# A Tryptophan on a Helix: Fitting a Nanobody to a DUF6074 Family Protein

A tryptophan side chain is the landmark of this site. It is large, flat and mostly greasy, and it sits on a helix of a DUF6074 family protein from Rhizobium, beside a short loop containing a proline. A second helix runs alongside, and a tail with another tryptophan closes the far edge. The binder is a nanobody, which meets the target mainly through its three variable loops, CDR1, CDR2 and CDR3.

Target sequence: MSTGKHTTIPHLSWPAPECRIIAFPMVKRVRKIRETAVKWLEKPTERSADHYERQVTEAMETGLKKLGLPDSEVGEQIAAFWSAVDREARRLMDAQQWQG

Starting binder sequence: QVQLVETGGGSVQAGDSLTLSCAASERLDFNTLMGWYRQVPGKEREPVAALLHSIGYTNYADSVEGRFTISRDNAKNTMYLRMSSLKPEDTAVYYCAAREFTSDGNRFAYWGQGTQVTVSS

Modelled complex:
Amino acid sequence: MSTGKHTTIPHLSWPAPECRIIAFPMVKRVRKIRETAVKWLEKPTERSADHYERQVTEAMETGLKKLGLPDSEVGEQIAAFWSAVDREARRLMDAQQWQG
Amino acid sequence: QVQLVETGGGSVQAGDSLTLSCAASERLDFNTLMGWYRQVPGKEREPVAALLHSIGYTNYADSVEGRFTISRDNAKNTMYLRMSSLKPEDTAVYYCAAREFTSDGNRFAYWGQGTQVTVSS
């Protein structure tokens, strides 16, 4: 169960089992990752950040299960998403440091 | 308004170590990027090291990587820069900074008044 904790996957050492282009176009997935990273970084407290992470995870879990993905694949997709969000958050920090 | 106070500067010899401290007057937001900058007279202030504790993010200027370490003691509201293997080119005024993240980029930055580090050959 991935709720309640932001778990960093060290790196993308293995691709998600499948990239379902027909269900989630790459452009929309990249935008969602960026938006999630920005909103998470805006949270002023650990509690609000944890709550946001849980909220996003539950919505994603529900949506993926409605597409008929098995539980193991749902878990893998959620882990890959949060790994991508973590990487995007780090990229945003790099940009912020150099802007000033 | 948050105030940042640097301490720990001084004069040392090449090869020595020195640790700078930055104390914040109040608790900073969970997702505040903290960092150290330095300035040599006549040059622009340049980044040295940055830390976002919430995700374990650190970044170092190429010139200091492997020699400097940034860290934070959340209980004391204090950030540190441990500098080892110091070189004369590390001579500068070192500034502590904190930058709050916003959706339109960083709009609010807090700066300390600086502490001098002088490294002699």

Numbering is sequential along each chain. The structures and binding effects described here are computed, not measured; however plausible, they remain predictions.

In the starting model, the target's Trp40 meets three binder loop residues from CDR1 and CDR2 side by side: Phe30, Asn31 and Ile55, with Ser54 close by. Binder Phe101, in CDR3, covers the target's Leu41 and Met93. Each variant below is compared with the parent sequence, meaning the best design so far.

## I55V with G56S

Binder Ile55, in CDR2, lies against the target's Trp40, and its backbone hydrogen-bonds to Arg90. Its neighbor Gly56 only grazes Arg90. The edits trim the isoleucine to valine and give the glycine a small polar side chain.

With both edits in place, target binding is predicted to be greatly diminished. The parent sequence stands. The model finds no placement it trusts, so there are no new contacts to read, and the pair cannot show which edit matters.

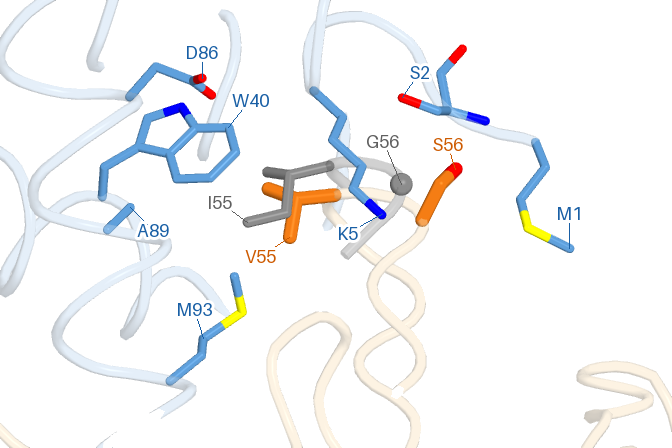
Close-up of I55V and G56S, with the old side chains in gray, the new ones in orange and target residues, including Trp40, Ala89 and Met93, in blue. In every panel, a dashed line is a polar contact in that particular model; a bond that most other predictions lack is treated as absent in the text.

## A50G with I55L

Binder Ala50, at the start of CDR2, touches the target's Gln97. Here it loses its methyl group, while Ile55 becomes leucine, an isomer of the same size with its branch moved outward.

What this variant does to binding, relative to the parent sequence, is reduce it severely, by prediction. The parent is kept. Again no reliable pose emerges. Leucine is as greasy as isoleucine, so a change of shape at 55 may contribute, but A50G could share the blame.

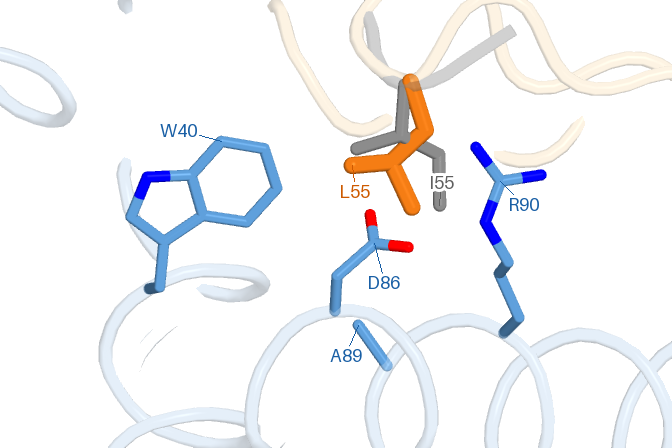
Close-up of I55L, with target residues Trp40, Asp86, Ala89 and Arg90.

## D29S

Binder Asp29, in CDR1, rests against the target's Pro44. Serine is shorter and uncharged.

The D29S variant shows poorer predicted binding, and the parent sequence is unchanged. Ser29 makes only slight contact with Pro44, and binder Asn106 loses its contact with the target's Gln96. A new hydrogen bond from binder Tyr57 to Gln97 does not make up the difference. The smaller side chain probably covers the proline less well.

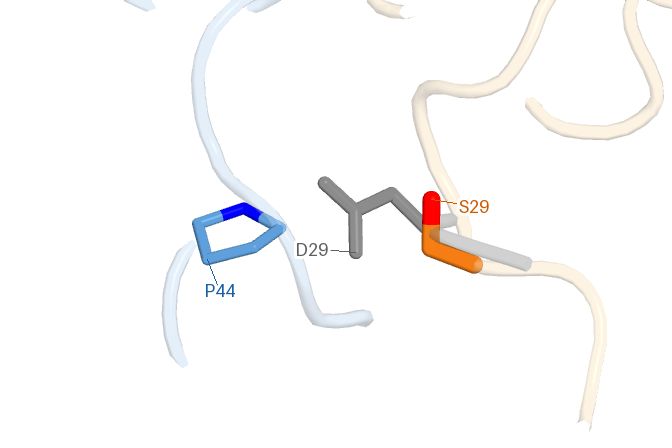
Close-up of D29S beside the target's Pro44.

## I55V

This variant makes the valine edit alone, leaving Gly56 intact. The old Ile55 has the same contacts as before: the target's Trp40, and a backbone hydrogen bond to Arg90.

Were the binder to take on I55V by itself, the expected result would be a large loss of binding. The parent sequence stands. The model once more lacks a dependable pose. Valine alone is therefore enough to bring about a large predicted loss, though what G56S adds stays unknown. The missing carbon is the likeliest cause, since the side chain is still greasy.

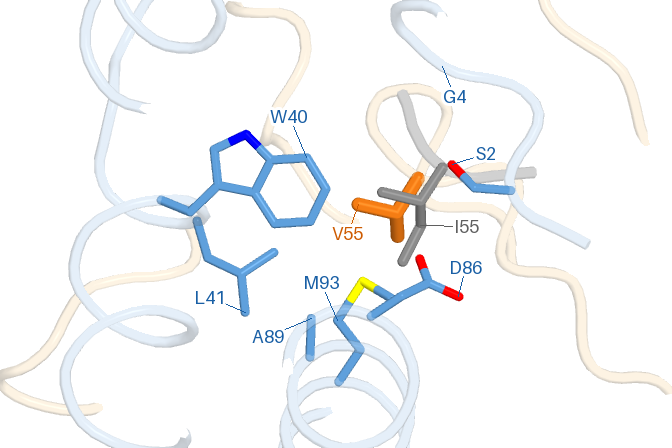
Close-up of I55V, with target residues including Trp40, Leu41, Ala89 and Met93.

## N106L

Binder Asn106, late in CDR3, lies against the target's Gln96. The edit replaces a polar side chain with a greasy one of similar length.

Binder with N106L: a stronger predicted hit than the parent sequence. The edit is carried forward. Leu106 keeps the contact with Gln96, and its backbone now also hydrogen-bonds to that residue. Leucine may suit the spot because it has no polar group that needs a partner.

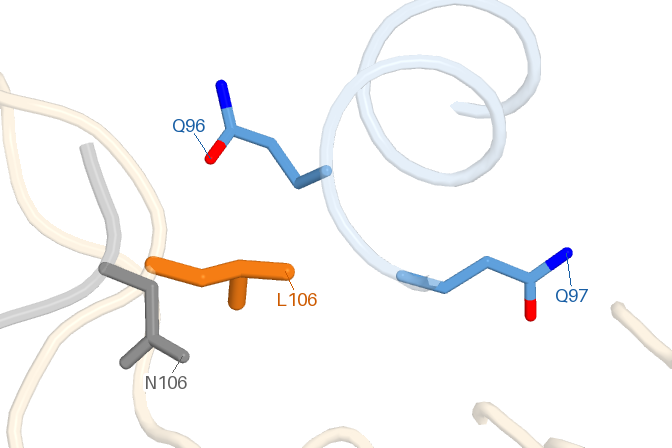
Close-up of N106L, with target residues Gln96 and Gln97.

## F101W

Binder Phe101, in CDR3, covers the target's Val38, Leu41 and Met93. Tryptophan is a larger aromatic.

With F101W, target binding is predicted to be preserved, about level with the parent sequence, and the edit is not adopted. Trp101 holds Leu41 and Met93, gives up Val38 and reaches Glu42, while binder Ser103 loses its backbone hydrogen bond to Glu42. The gains and losses may roughly cancel.

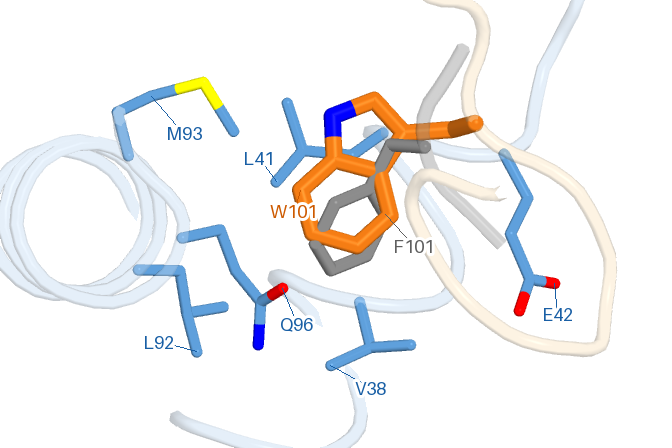
Close-up of F101W, with target residues including Val38, Leu41, Glu42 and Met93.

## D29A with H53S

Asp29 again starts against the target's Pro44, and this time becomes alanine. Binder His53, in CDR2, has no lasting contact with the target; it becomes serine.

What this pair does to predicted binding, relative to the parent sequence, is reduce it. The parent stays. Ala29 hardly meets Pro44, Ser53 finds no partner, and binder Asn31 loses a hydrogen bond to the backbone of the target's Lys43. Lost coverage of the proline is again a plausible reason, although H53S is not tested separately.

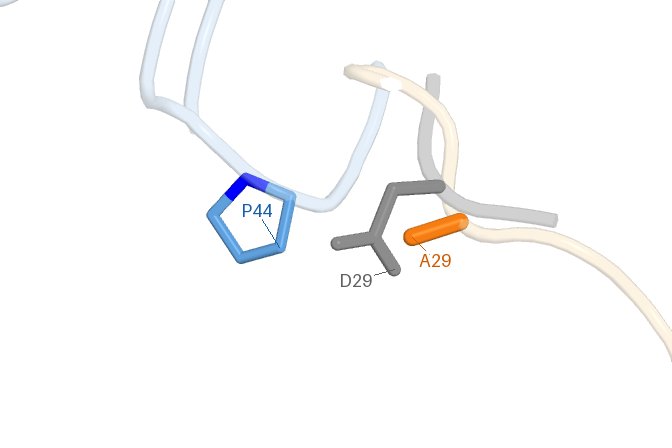
Close-up of D29A beside the target's Pro44.

## T102S with R107E

Binder Thr102, in CDR3, grazes the target's Glu42, and the edit to serine removes one methyl group. Binder Arg107, at the end of the loop, has no steady contact; glutamate reverses its charge.

The double variant shows essentially unchanged predicted binding, and neither edit is kept. Ser102 grazes Glu42 just as threonine did, while Glu107 gains contact with the target's Gln96. Gln96 is uncharged, so the new negative charge has no opposite charge there to pair with.

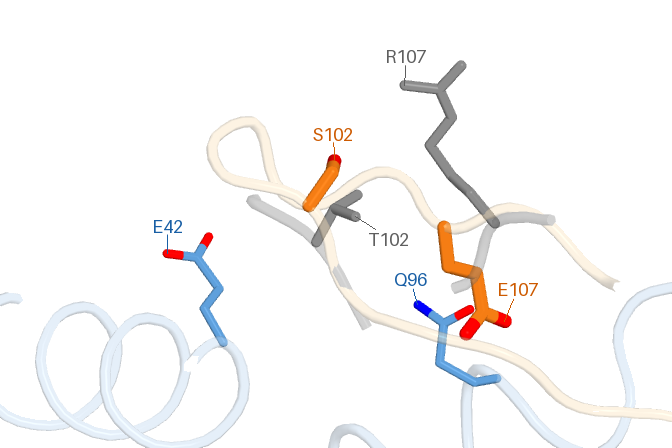
Close-up of T102S and R107E, with target residues Glu42 and Gln96.

## R107E

The charge reversal now appears alone, again replacing an arginine that has no steady target contact.

Were the binder to take on R107E, the predicted result would be no real change in binding. The parent sequence remains. Glu107 touches the target's Gln96, but Leu106 loses its contact with that same residue, and Ser103 loses its backbone hydrogen bond to Glu42. One contact may simply be traded for others.

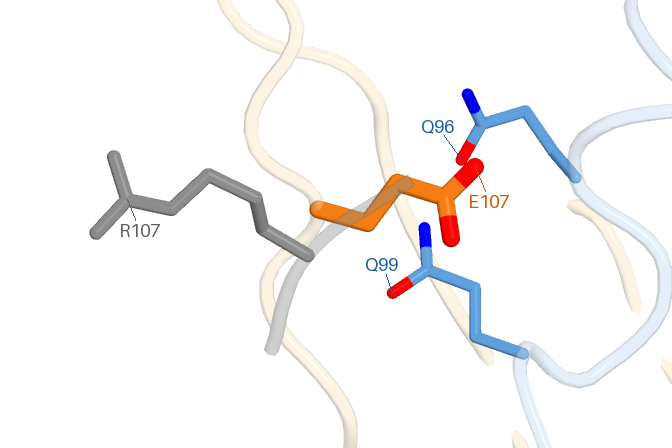
Close-up of R107E, with target residues Gln96 and Gln99.

## F101L with G105S

Binder Phe101 still covers the target's Val38, Leu41 and Met93; leucine is smaller and not aromatic. Binder Gly105, also in CDR3, grazes Gln96 and becomes serine.

Binder with F101L and G105S: a stronger predicted hit than the parent sequence. Both edits are carried forward. Leu101 keeps Leu41 and Met93 but not Val38, and Ser105 has no steady contact. Binder Thr102 now rests on the target's Glu42 and Pro44, though Ser103 loses its hydrogen bond to Glu42. A smaller side chain at 101 may let the loop settle closer, but the two edits are not separated.

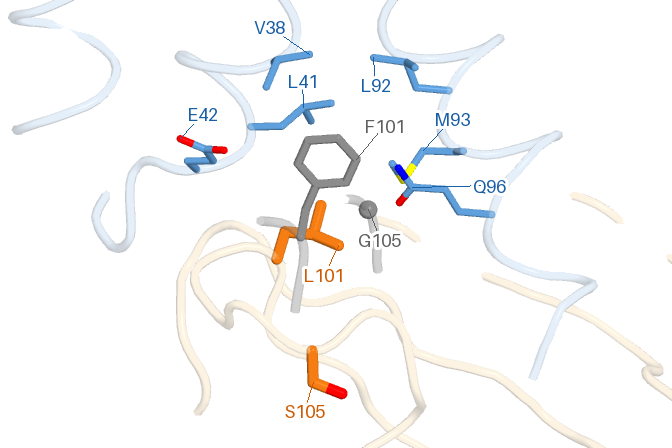
Close-up of F101L and G105S, with target residues including Val38, Leu41, Met93 and Gln96.

## I55E

In the current parent, Ile55 touches the target's Trp40 and Ala89 and keeps its backbone hydrogen bond to Arg90. Glutamate puts a negative charge in that greasy spot.

With I55E, target binding is predicted to be greatly diminished, and the parent sequence stands. No credible pose results. A charge facing Trp40 and Ala89 would lose water without gaining a good partner, and nearby Arg90 evidently does not rescue it.

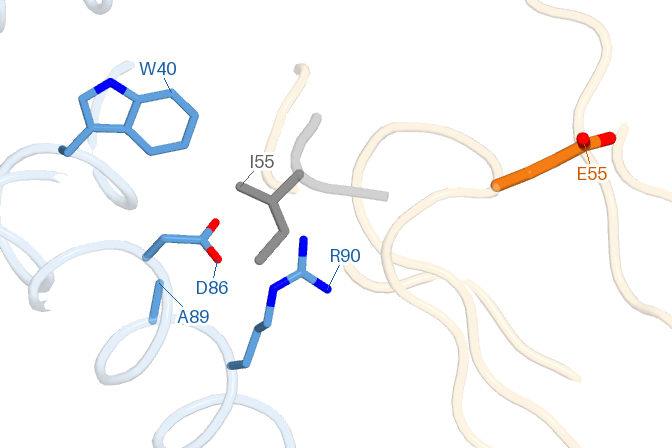
Close-up of I55E laid onto the earlier design's pose, with target residues Trp40, Asp86, Ala89 and Arg90.

## N59K

Binder Asn59, at the end of CDR2, hydrogen-bonds to the target's Asp94 and lies against Trp98. Lysine is longer and positively charged.

What N59K does to predicted binding, relative to the parent sequence, is essentially nothing, and it is not adopted. Lys59 keeps Trp98 but not the hydrogen bond to Asp94, and Thr102 loses Pro44. The retained contact with Trp98 may be what matters most here.

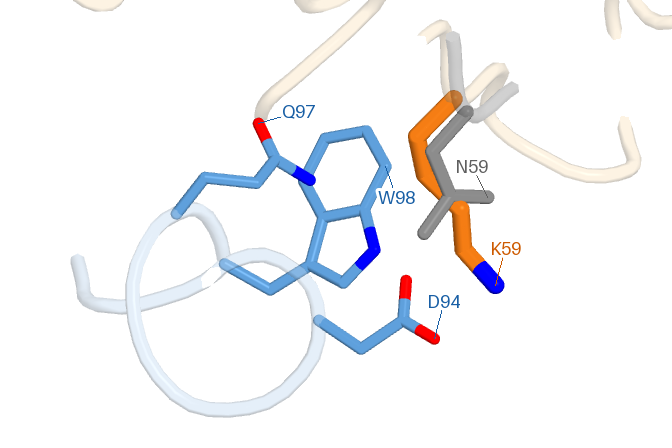
Close-up of N59K, with target residues Asp94, Gln97 and Trp98.

## D29A with N31Q

Asp29 rests on the target's Pro44. Binder Asn31, also in CDR1, hydrogen-bonds through its side chain to the backbone of Trp40, Leu41 and Lys43, and packs against the first two. Glutamine carries the same amide on a longer arm.

This variant shows far poorer predicted binding, and the parent sequence is kept. Ala29 has no steady contact. Gln31 keeps the hydrogen bonds to Trp40 and Lys43 but loses the one to Leu41, along with its packing on Trp40. The longer arm probably fits less well, though D29A shares in the result.

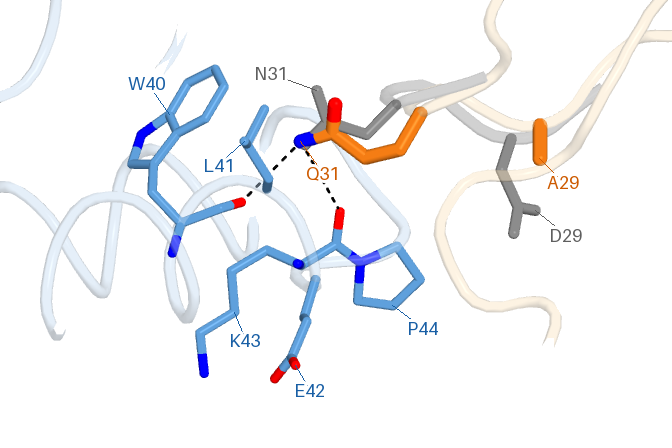
Close-up of N31Q and D29A, with target residues Trp40, Leu41, Glu42, Lys43 and Pro44.

## T102S

With Leu101 in place, binder Thr102 rests on the target's Glu42 and Pro44. The serine edit returns, now without R107E.

Were the binder to take on T102S, the predicted result would be an improvement in binding. The edit is carried forward. Yet Ser102 only grazes Glu42 and loses Pro44, so the contacts do not explain the gain.

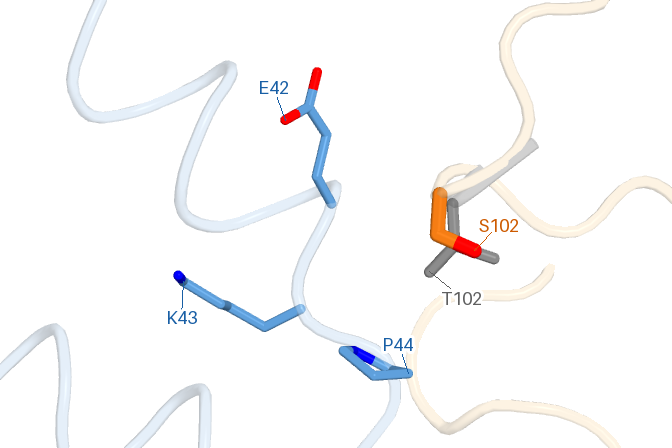
Close-up of T102S, with target residues Glu42, Lys43 and Pro44.

## L52I

Binder Leu52, in CDR2, packs against the target's Met93. Isoleucine has the same size and greasiness, but branches nearer the backbone.

Binder with L52I: a far weaker predicted hit than the parent sequence, which stands. The model offers no trustworthy pose. With size and polarity matched, side-chain shape is the likely difference.

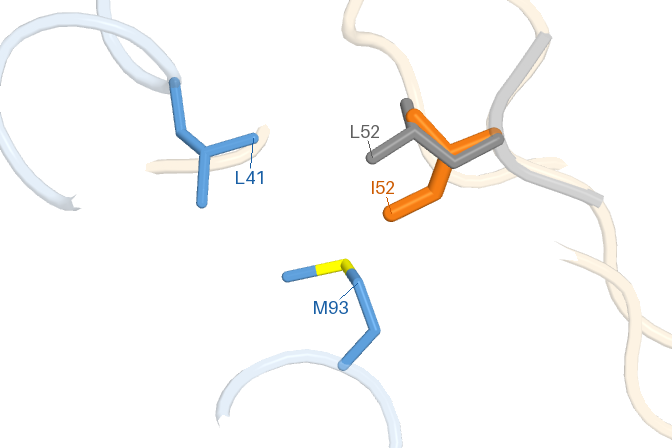
Close-up of L52I laid onto the earlier design's pose, with target residues Leu41 and Met93.

## F30I with L101I

Binder Phe30, in CDR1, covers the target's Trp40, Thr45, Glu46 and Ala49, and its backbone hydrogen-bonds to the backbone of Pro44. Leu101 packs on Leu41 and Met93. Both become isoleucine.

With these two edits, target binding is predicted to be greatly diminished, and the parent sequence is retained. No dependable pose remains. Losing the broad aromatic ring at 30 is a plausible cause, but L101I may contribute.

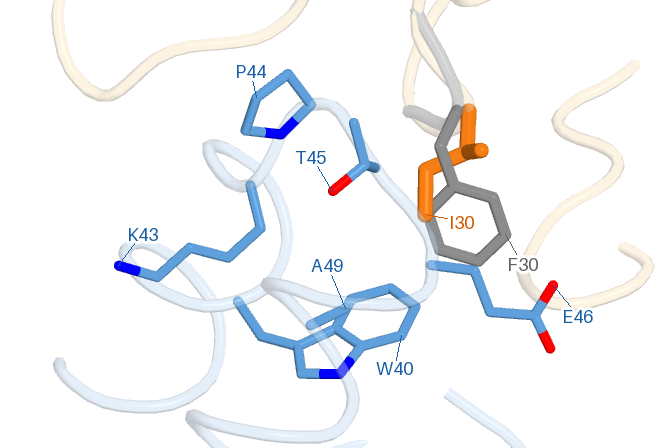
Close-up of F30I, with target residues including Trp40, Pro44, Thr45, Glu46 and Ala49.

## The design that results

The best design carries N106L, F101L, G105S and T102S. It is predicted to bind far better than the starting sequence, and its modelled interface earns moderate confidence.

Final binder sequence: QVQLVETGGGSVQAGDSLTLSCAASERLDFNTLMGWYRQVPGKEREPVAALLHSIGYTNYADSVEGRFTISRDNAKNTMYLRMSSLKPEDTAVYYCAARELSSDSLRFAYWGQGTQVTVSS

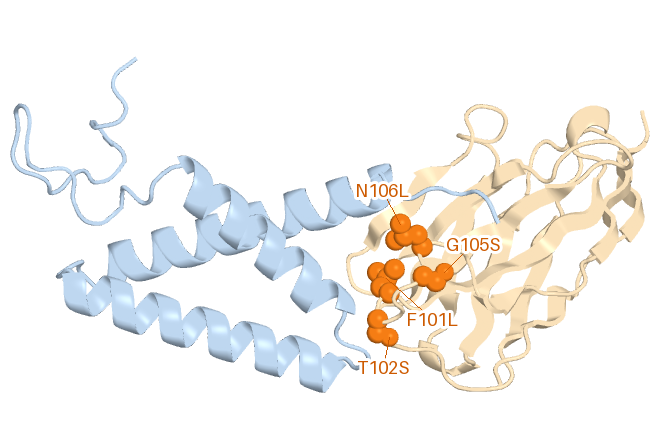
The whole final complex, with the target in pale blue, the binder in pale orange and the side chains that differ from the start as orange spheres.

## What this target wants from a binder

The predictions favor a closely shaped, greasy core around the target's Trp40 and Met93. Position 55 favors isoleucine: valine alone and glutamate both cost heavily, as did leucine alongside A50G. Position 52 favors leucine over isoleucine. At position 30 an aromatic phenylalanine is the safer choice, though its replacement was tested only together with L101I.

Around that core, position 29 favors aspartate against Pro44, since serine, and alanine in combination, fared worse. Position 31 appears to favor asparagine, whose short amide reaches the backbone of the first helix and the loop after it, but this rests on a paired variant.

CDR3 leaves more room. Position 106 favors leucine over asparagine. Position 101 accepts phenylalanine or tryptophan about equally, and leucine did better alongside G105S; isoleucine is doubtful. Serine at 102 helped in the later parent, for no visible reason. Lysine at 59 and glutamate at 107 bring no expected benefit.

Best avoided, by these predictions, are a charge facing Trp40, a shortened side chain at Pro44, and the assumption that one greasy residue can stand in for another.